The binder covers a surface where the target's helices meet its loops, a mix of charged, polar and hydrophobic side chains. The target is a ribosomal protein eL8/eL30/eS12/Gadd45 domain-containing protein, and the binder is a nanobody. None of these binders has been made or tested, so both structures and outcomes are predictions.

Target sequence: MDLKKIIKDAVRDDRAILGYDKTMKELKTKKPKMIIHANNLPKEKLENITHNSKLLGVDVKEYPDDNVNLGLFCGKPFSVSVLAIKGSEK

Starting nanobody: QVQLVESGGGMVQPGGSLRLSCAASGFTVSDYYMSWVRRAPGKGPEWVSTIKPGTDKISYADSVKGRFTISRDNAKNTLYLQMNSLKPEDTALYYCTAFPPDFVGGDGPAYGYWGQGTQVTVSS

This is the structural model for those sequences.
């Protein structure tokens, strides 16, 4: 329901994987519950995330702000362009 | 050298108001993402508000929307946070942060600068 609450809870509970490369690795080795990307993710990276997520049936949502603000929202001293919410075990 | 110095914190009763200031040097505040982030006792950082470079687009965390107002004074190179209707839950160390623009849209290339923080305590 509330995307910001989902992210906040996941970061608090250490269930968020932050970063494009780590998210792609998560997609290739596990099935994350959800992928969230900043609204300025470059087109090529967005296409890759969308393609791989569609193959696995993983929901992809757009955060309504850019990578700098997403990083700040996650409480990090660095920008975040993409993050994954971990699924149940694995 | 980039430096951010927060001030204006203190103790206030519930329902009260405070105005935080962040004096910046080493860069121009209108060129940077300027934000307030707070850390409550025993909790991780919580984003509060951002004002974006150049466009003055502003965003707030849901928990402060309608009560807090971020602004900047470009002539004084200073960021402000007007905090009204303060609640005990607003008790935290408040940091001013600055991020340069990142047109690439990637991870990690933008480094955040953080001040040392100013303490806000809301208690009866």
């Amino acid at each position: 329901m509330d995307l910001k609450k989902i992210i906040k809870d996941a970061v608090r509970d250490d269930r968020a994987i932050l970063g494009y490369d780590k998210t792609m690795k998560e997609l290739k080795t596990k099935k994350p519950k959800m992928i969230i990307h900043a609204n300025n993710l470059p087109k090529e990276k967005l296409e890759n995330i969308t393609h791989n997520s569609k193959l696995l049936g993983v929901d992809v949502k757009e955060y309504p702000d850019d990578n700098v603000n997403l990083g700040l929202f996650c409480g990090k001293p660095f920008s975040v362009s993409v993050l994954a919410i971990k699924g149940s075990e694995k | 050298q980039v430096q951010l110095v927060e001030s204006g914190g203190g103790m206030v009763q519930p329902g009260g108001s405070l105005r935080l200031s962040c004096a910046a040097s080493g860069f121009t505040v209108s060129d940077y993402y300027m934000s307030w982030v707070r850390r409550a006792p025993g909790k991780g950082p919580e984003w509060v508000s951002t004002i974006k470079p150049g466009t003055d687009k502003i965003s707030y965390a849901d928990s402060v929307k309608g009560r807090f107002t971020i602004s900047r004074d470009n002539a004084k190179n200073t960021l402000y946070l007007q905090m009204n209707s303060l609640k005990p839950e607003d008790t935290a160390l408040y940091y001013c942060t600055a991020f340069p623009p990142d047109f690439v849209g990637g991870d990690g290339p933008a480094y955040g600068y953080w001040g040392q923080g100013t303490q806000v305590t809301v208690s009866s």

Numbering runs sequentially along each chain and follows no antibody scheme. Residues belong to the binder unless marked as the target's. Each candidate is built on and compared with the current lead, initially the starting nanobody.

## Candidate 1: F99→V

F99→V, in CDR3, ranks worse. A large aromatic ring gives way to a small branched side chain, but neither design can be placed reliably on the target, so no contact explains the result.

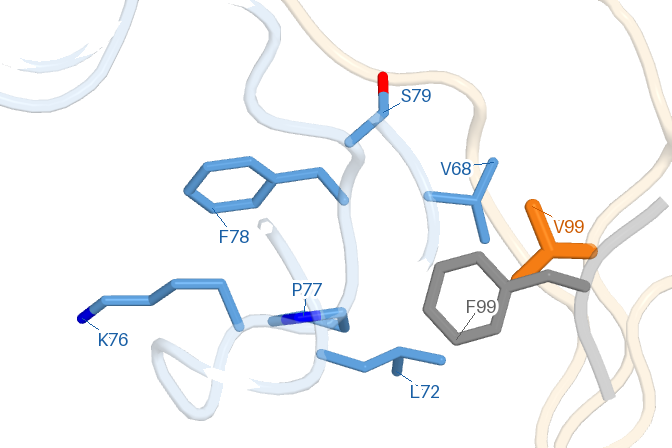
F99→V with target V68, L72, P77 and F78, showing the old side chain in gray, the new in orange and target residues in blue. Only one of the repeated predictions is pictured each time, with dashes for its possible hydrogen bonds; the discussion ignores those that don't recur across predictions.

## Candidate 2: D102→V

With D102→V in CDR3, the ranking is about the same, and the edit is not kept. Trading a negative charge for a hydrophobic group leaves the binder's placement uncertain.

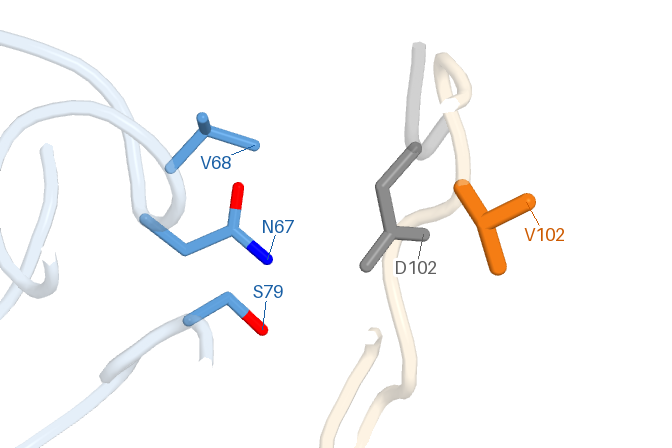
D102→V with target N67, V68 and S79.

## Candidate 3: G105→L

The CDR3 edit G105→L ranks worse. Leucine adds bulk and restricts a flexible backbone, but without a dependable pose the cause is unknown.

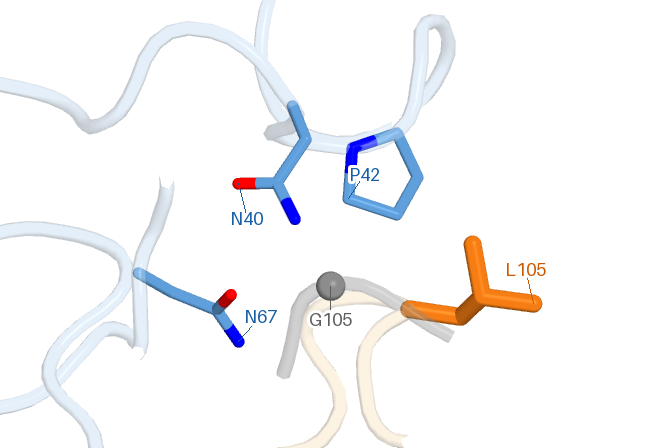
G105→L with target N40, P42 and N67.

## Candidate 4: S59→R and G108→E

Together, S59→R in CDR2 and G108→E in CDR3 rank better, and this candidate becomes the current lead. A well-defined complex now emerges. R59 forms a salt bridge with target D65. E108 hydrogen-bonds to the backbone of target Y20 and S81 and to the S81 side chain, while resting against target V80 and S81. Either edit, or both, could be anchoring the binder.

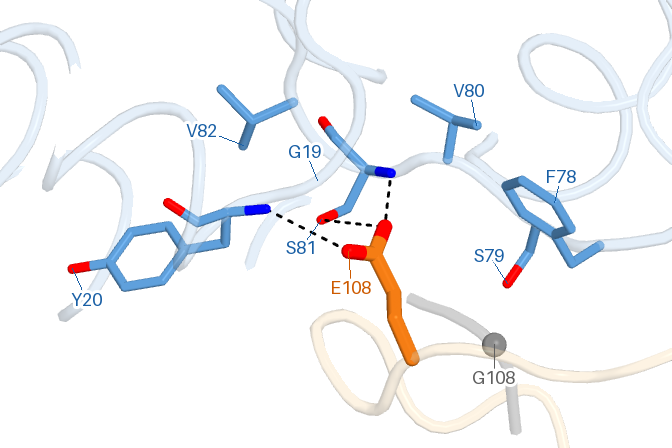
G108→E with target Y20, V80 and S81.

## Candidate 5: Y33→M and P109→H

Pairing Y33→M in CDR1 with P109→H in CDR3 ranks worse. In the current lead, Y33 hydrogen-bonds to target D66 and lies against target V68, while P109 touches target F78. The candidate has no reliable pose, perhaps because it lacks tyrosine's hydroxyl or proline's rigidity.

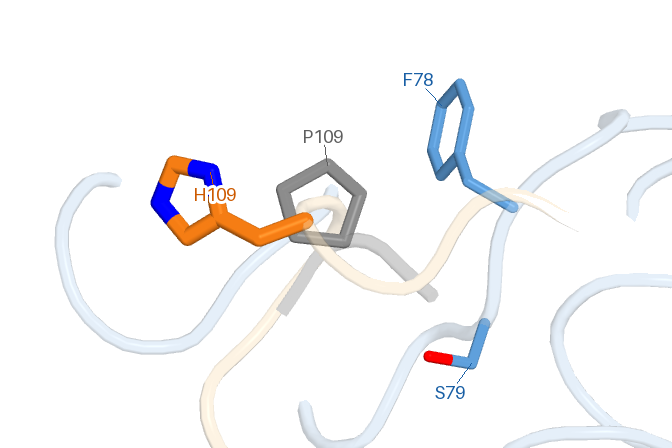
P109→H with target F78 and S79.

## Candidate 6: K52→S, A110→R and Y111→L

This candidate combines K52→S in CDR2 with A110→R and Y111→L in CDR3, and ranks worse. Beforehand, K52 forms salt bridges with target D65 and D66, the A110 backbone hydrogen-bonds to target S79, and Y111 covers target P77 and F78. Afterward, the placement is uncertain. Losing the lysine's charge or the aromatic ring are plausible causes, but the effects cannot be separated.

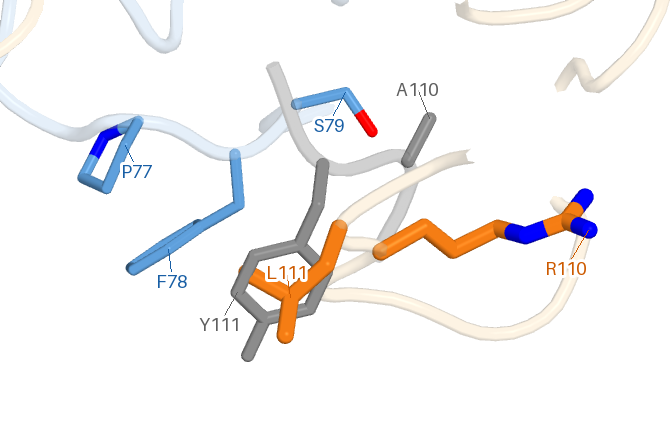
A110→R and Y111→L with target P77, F78 and S79.

## Candidate 7: R59→H

On its own, R59→H in CDR2 ranks worse. Arginine pairs with target D65, whereas the histidine variant has no clear pose. Histidine is shorter and mostly neutral, which suggests that reach, positive charge or both matter here.

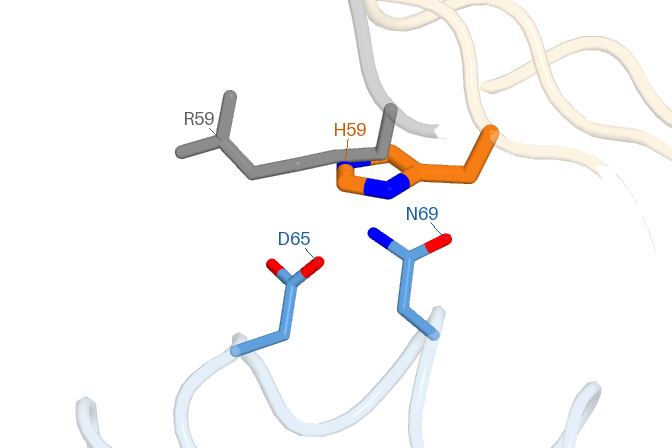
R59→H with target D65 and N69.

## Candidate 8: Y33→W, F99→L and G106→F

Y33→W in CDR1, with F99→L and G106→F in CDR3, ranks far worse. In the current lead, Y33 hydrogen-bonds to target D66, F99 nestles among target V68, L72, P77 and F78, and G106 grazes target N67 and S81. The new complex cannot be modelled confidently. A missing hydroxyl, reduced hydrophobic contact or added bulk could each contribute.

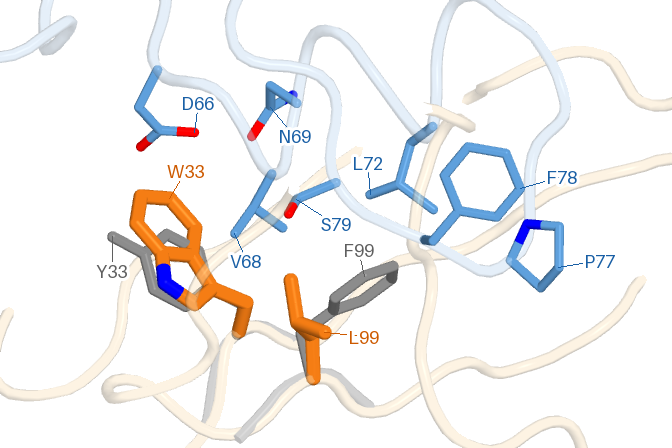
F99→L and Y33→W, laid onto the earlier design's pose, with target D66, V68, L72 and F78.

## Candidate 9: G106→T

G106→T in CDR3 ranks far better and is carried forward. Where glycine only brushes target N67 and S81, threonine makes a backbone hydrogen bond to that asparagine, and neighbouring D107 gains one to target S81. Since both bonds use the binder's backbone, the branched side chain probably helps by favoring a suitable loop shape.

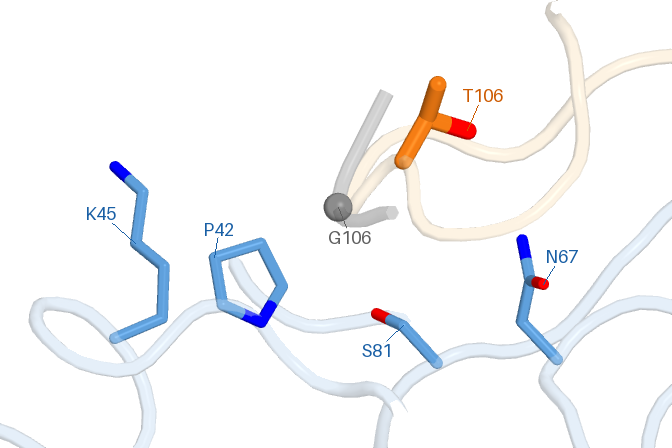
G106→T with target P42, K45, N67 and S81.

## Candidate 10: F103→L

With F103→L in CDR3, the design ranks better and becomes the current lead. Both residues make the same backbone hydrogen bond to target N67, so the contacts do not explain the gain.

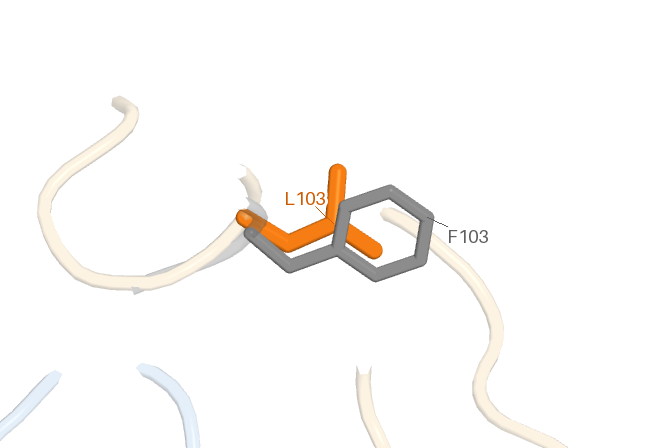
F103→L, with no target residue near enough to be drawn.

## Candidate 11: R59→D

R59→D in CDR2 ranks far worse. The salt bridge to target D65 is replaced by two negative charges close together. Repulsion is the likely cost, consistent with the smaller setback for mostly neutral histidine.

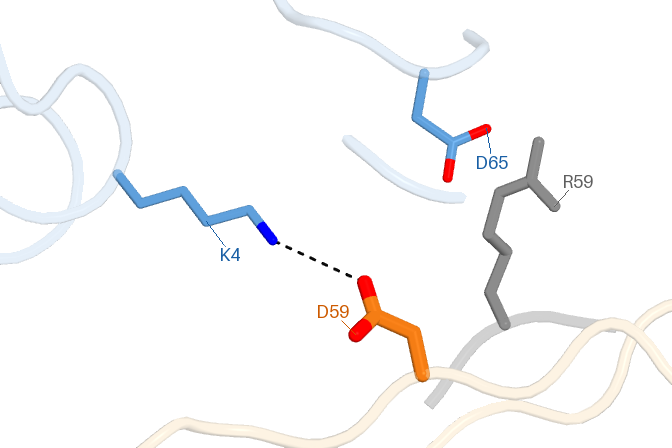
R59→D with target K4 and D65.

## Candidate 12: S30→R, I58→T and G112→M

The combination of S30→R in CDR1, I58→T in CDR2 and G112→M in CDR3 ranks better, and all three edits are kept. Positions 30 and 58 make no consistent target contact before or after. M112 retains glycine's backbone hydrogen bond with target P77 and adds side-chain packing against target L72, P77 and F78.

Meanwhile, F99 gives up target L72 and F78, and V104 gains contact with target V68. Flexible, hydrophobic methionine suits this patch and may explain the gain, though no candidate isolates it.

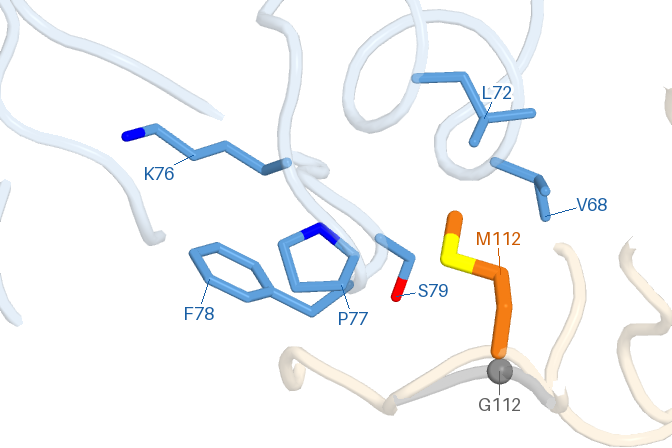
G112→M with target L72, P77 and F78.

## Candidate 13: Y33→E and A110→L

Y33→E in CDR1 plus A110→L in CDR3 ranks far worse. L110 keeps alanine's backbone hydrogen bonds to target S79. E33 still touches target V68, but loses tyrosine's hydrogen bonds to target D66 and the target N69 backbone, and brings a negative charge near that aspartate. The contacts point to position 33 without ruling out a cost from leucine.

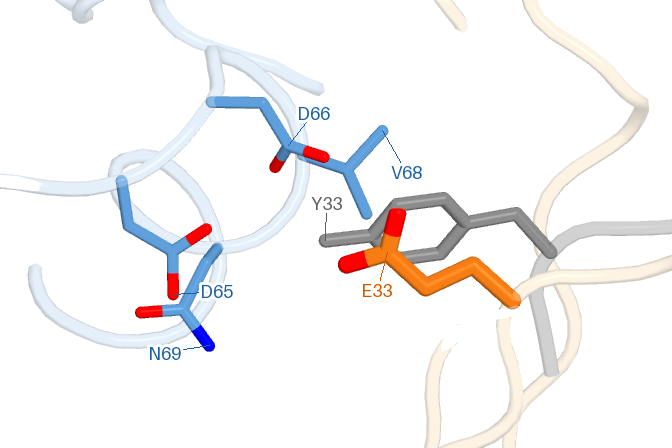
Y33→E with target D65, D66, V68 and N69.

## Candidate 14: Y33→N

The single CDR1 edit Y33→N ranks worse. Contact with target V68 survives and T50 now meets target N69, but tyrosine's hydrogen bonds and its packing against target D66 are gone. Asparagine is polar, yet apparently too short to do the same job.

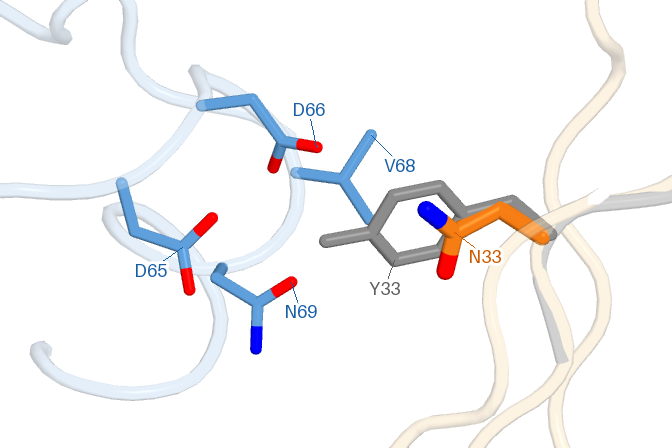
Y33→N with target D65, D66, V68 and N69.

## Candidate 15: T106→L, Y111→I and M112→G

Three CDR3 edits, T106→L, Y111→I and M112→G, together rank far worse. Position 106 loses its hydrogen bond to target N67, as does D107 to target S81. I111 only skims target P77 and F78, where tyrosine sits closely. G112 keeps the backbone bond but none of methionine's packing. F99 regains target L72, P77 and F78, which seemingly cannot offset these losses.

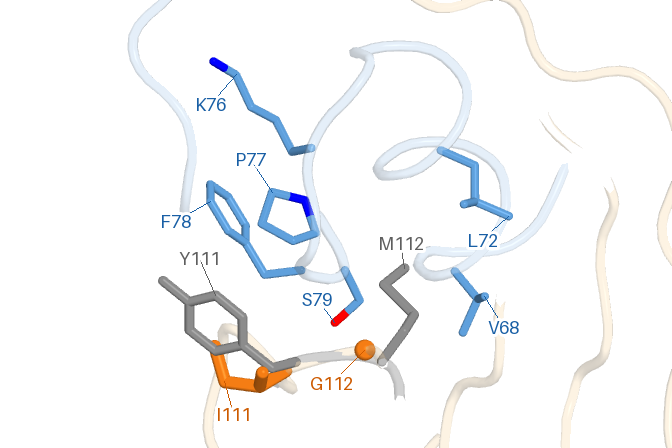
M112→G and Y111→I with target L72, P77 and F78.

## Candidate 16: Y111→D

With only Y111→D in CDR3, the design ranks far worse. Tyrosine lies against target P77 and F78, while aspartate hardly reaches them. A short, charged side chain is probably a poor partner for these nonpolar rings.

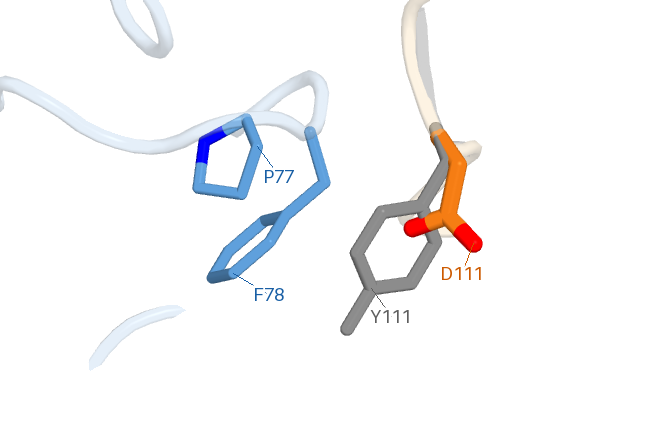
Y111→D with target P77 and F78.

## Candidate 17: T106→L and Y111→K

T106→L and Y111→K, both in CDR3, rank far worse. In the current lead, T106 bonds to target N67 and Y111 covers target P77 and F78, but this candidate has no trustworthy pose. An altered loop shape or the missing aromatic ring could be responsible.

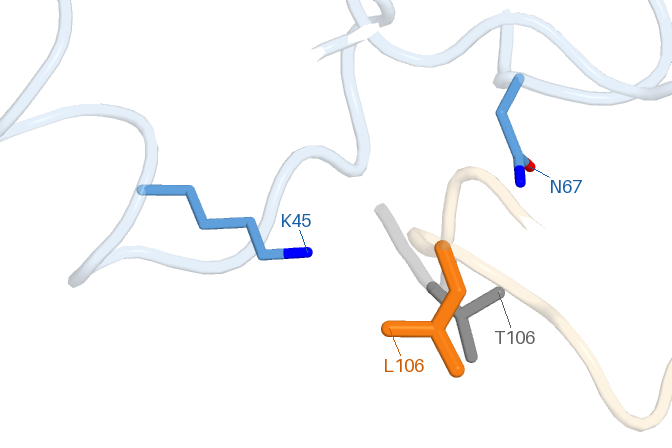
T106→L with target K45 and N67.

## The resulting design

Candidate 12 is the best overall and ranks far better than the start, with a confidently predicted interface. It carries S30→R, I58→T, S59→R, F103→L, G106→T, G108→E and G112→M.

Final sequence: QVQLVESGGGMVQPGGSLRLSCAASGFTVRDYYMSWVRRAPGKGPEWVSTIKPGTDKTRYADSVKGRFTISRDNAKNTLYLQMNSLKPEDTALYYCTAFPPDLVGTDEPAYMYWGQGTQVTVSS

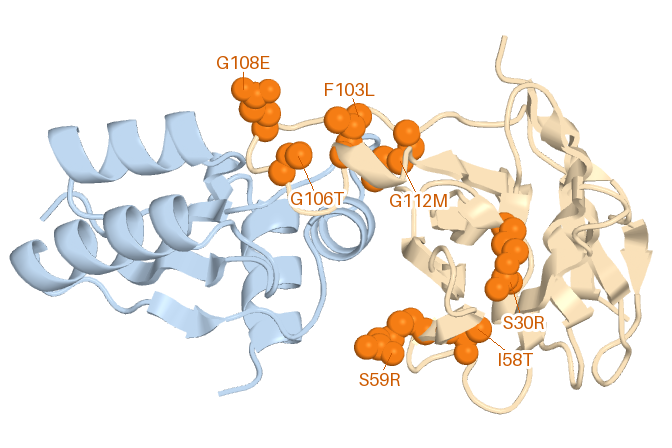
The whole final complex, with the target pale blue, the binder pale orange and side chains that differ from the start as orange spheres.

## What this target wants

Opposite target D65 and D66, the predictions favor long, positive side chains, K52 and R59, alongside a tyrosine at 33 that both packs and hydrogen-bonds.

On the hydrophobic patch of target V68, L72, P77 and F78, they favor an aromatic ring at 111 and, less certainly, methionine at 112. F99, V104 and the framework residues W47 and W114 complete the cover.

Around target N67, S79 and S81, the modelled hydrogen bonds come from the CDR3 backbone at G105, T106, D107 and A110, with threonine at 106 apparently shaping the loop. D107 also forms a salt bridge with target K45, although it sits near the like-charged target D21.

The predictions argue against acidic residues at 33 or 59, a short side chain at 33, and loss of the ring at 111. Bulky hydrophobic residues at 106 also fare poorly, though they appear only alongside other edits.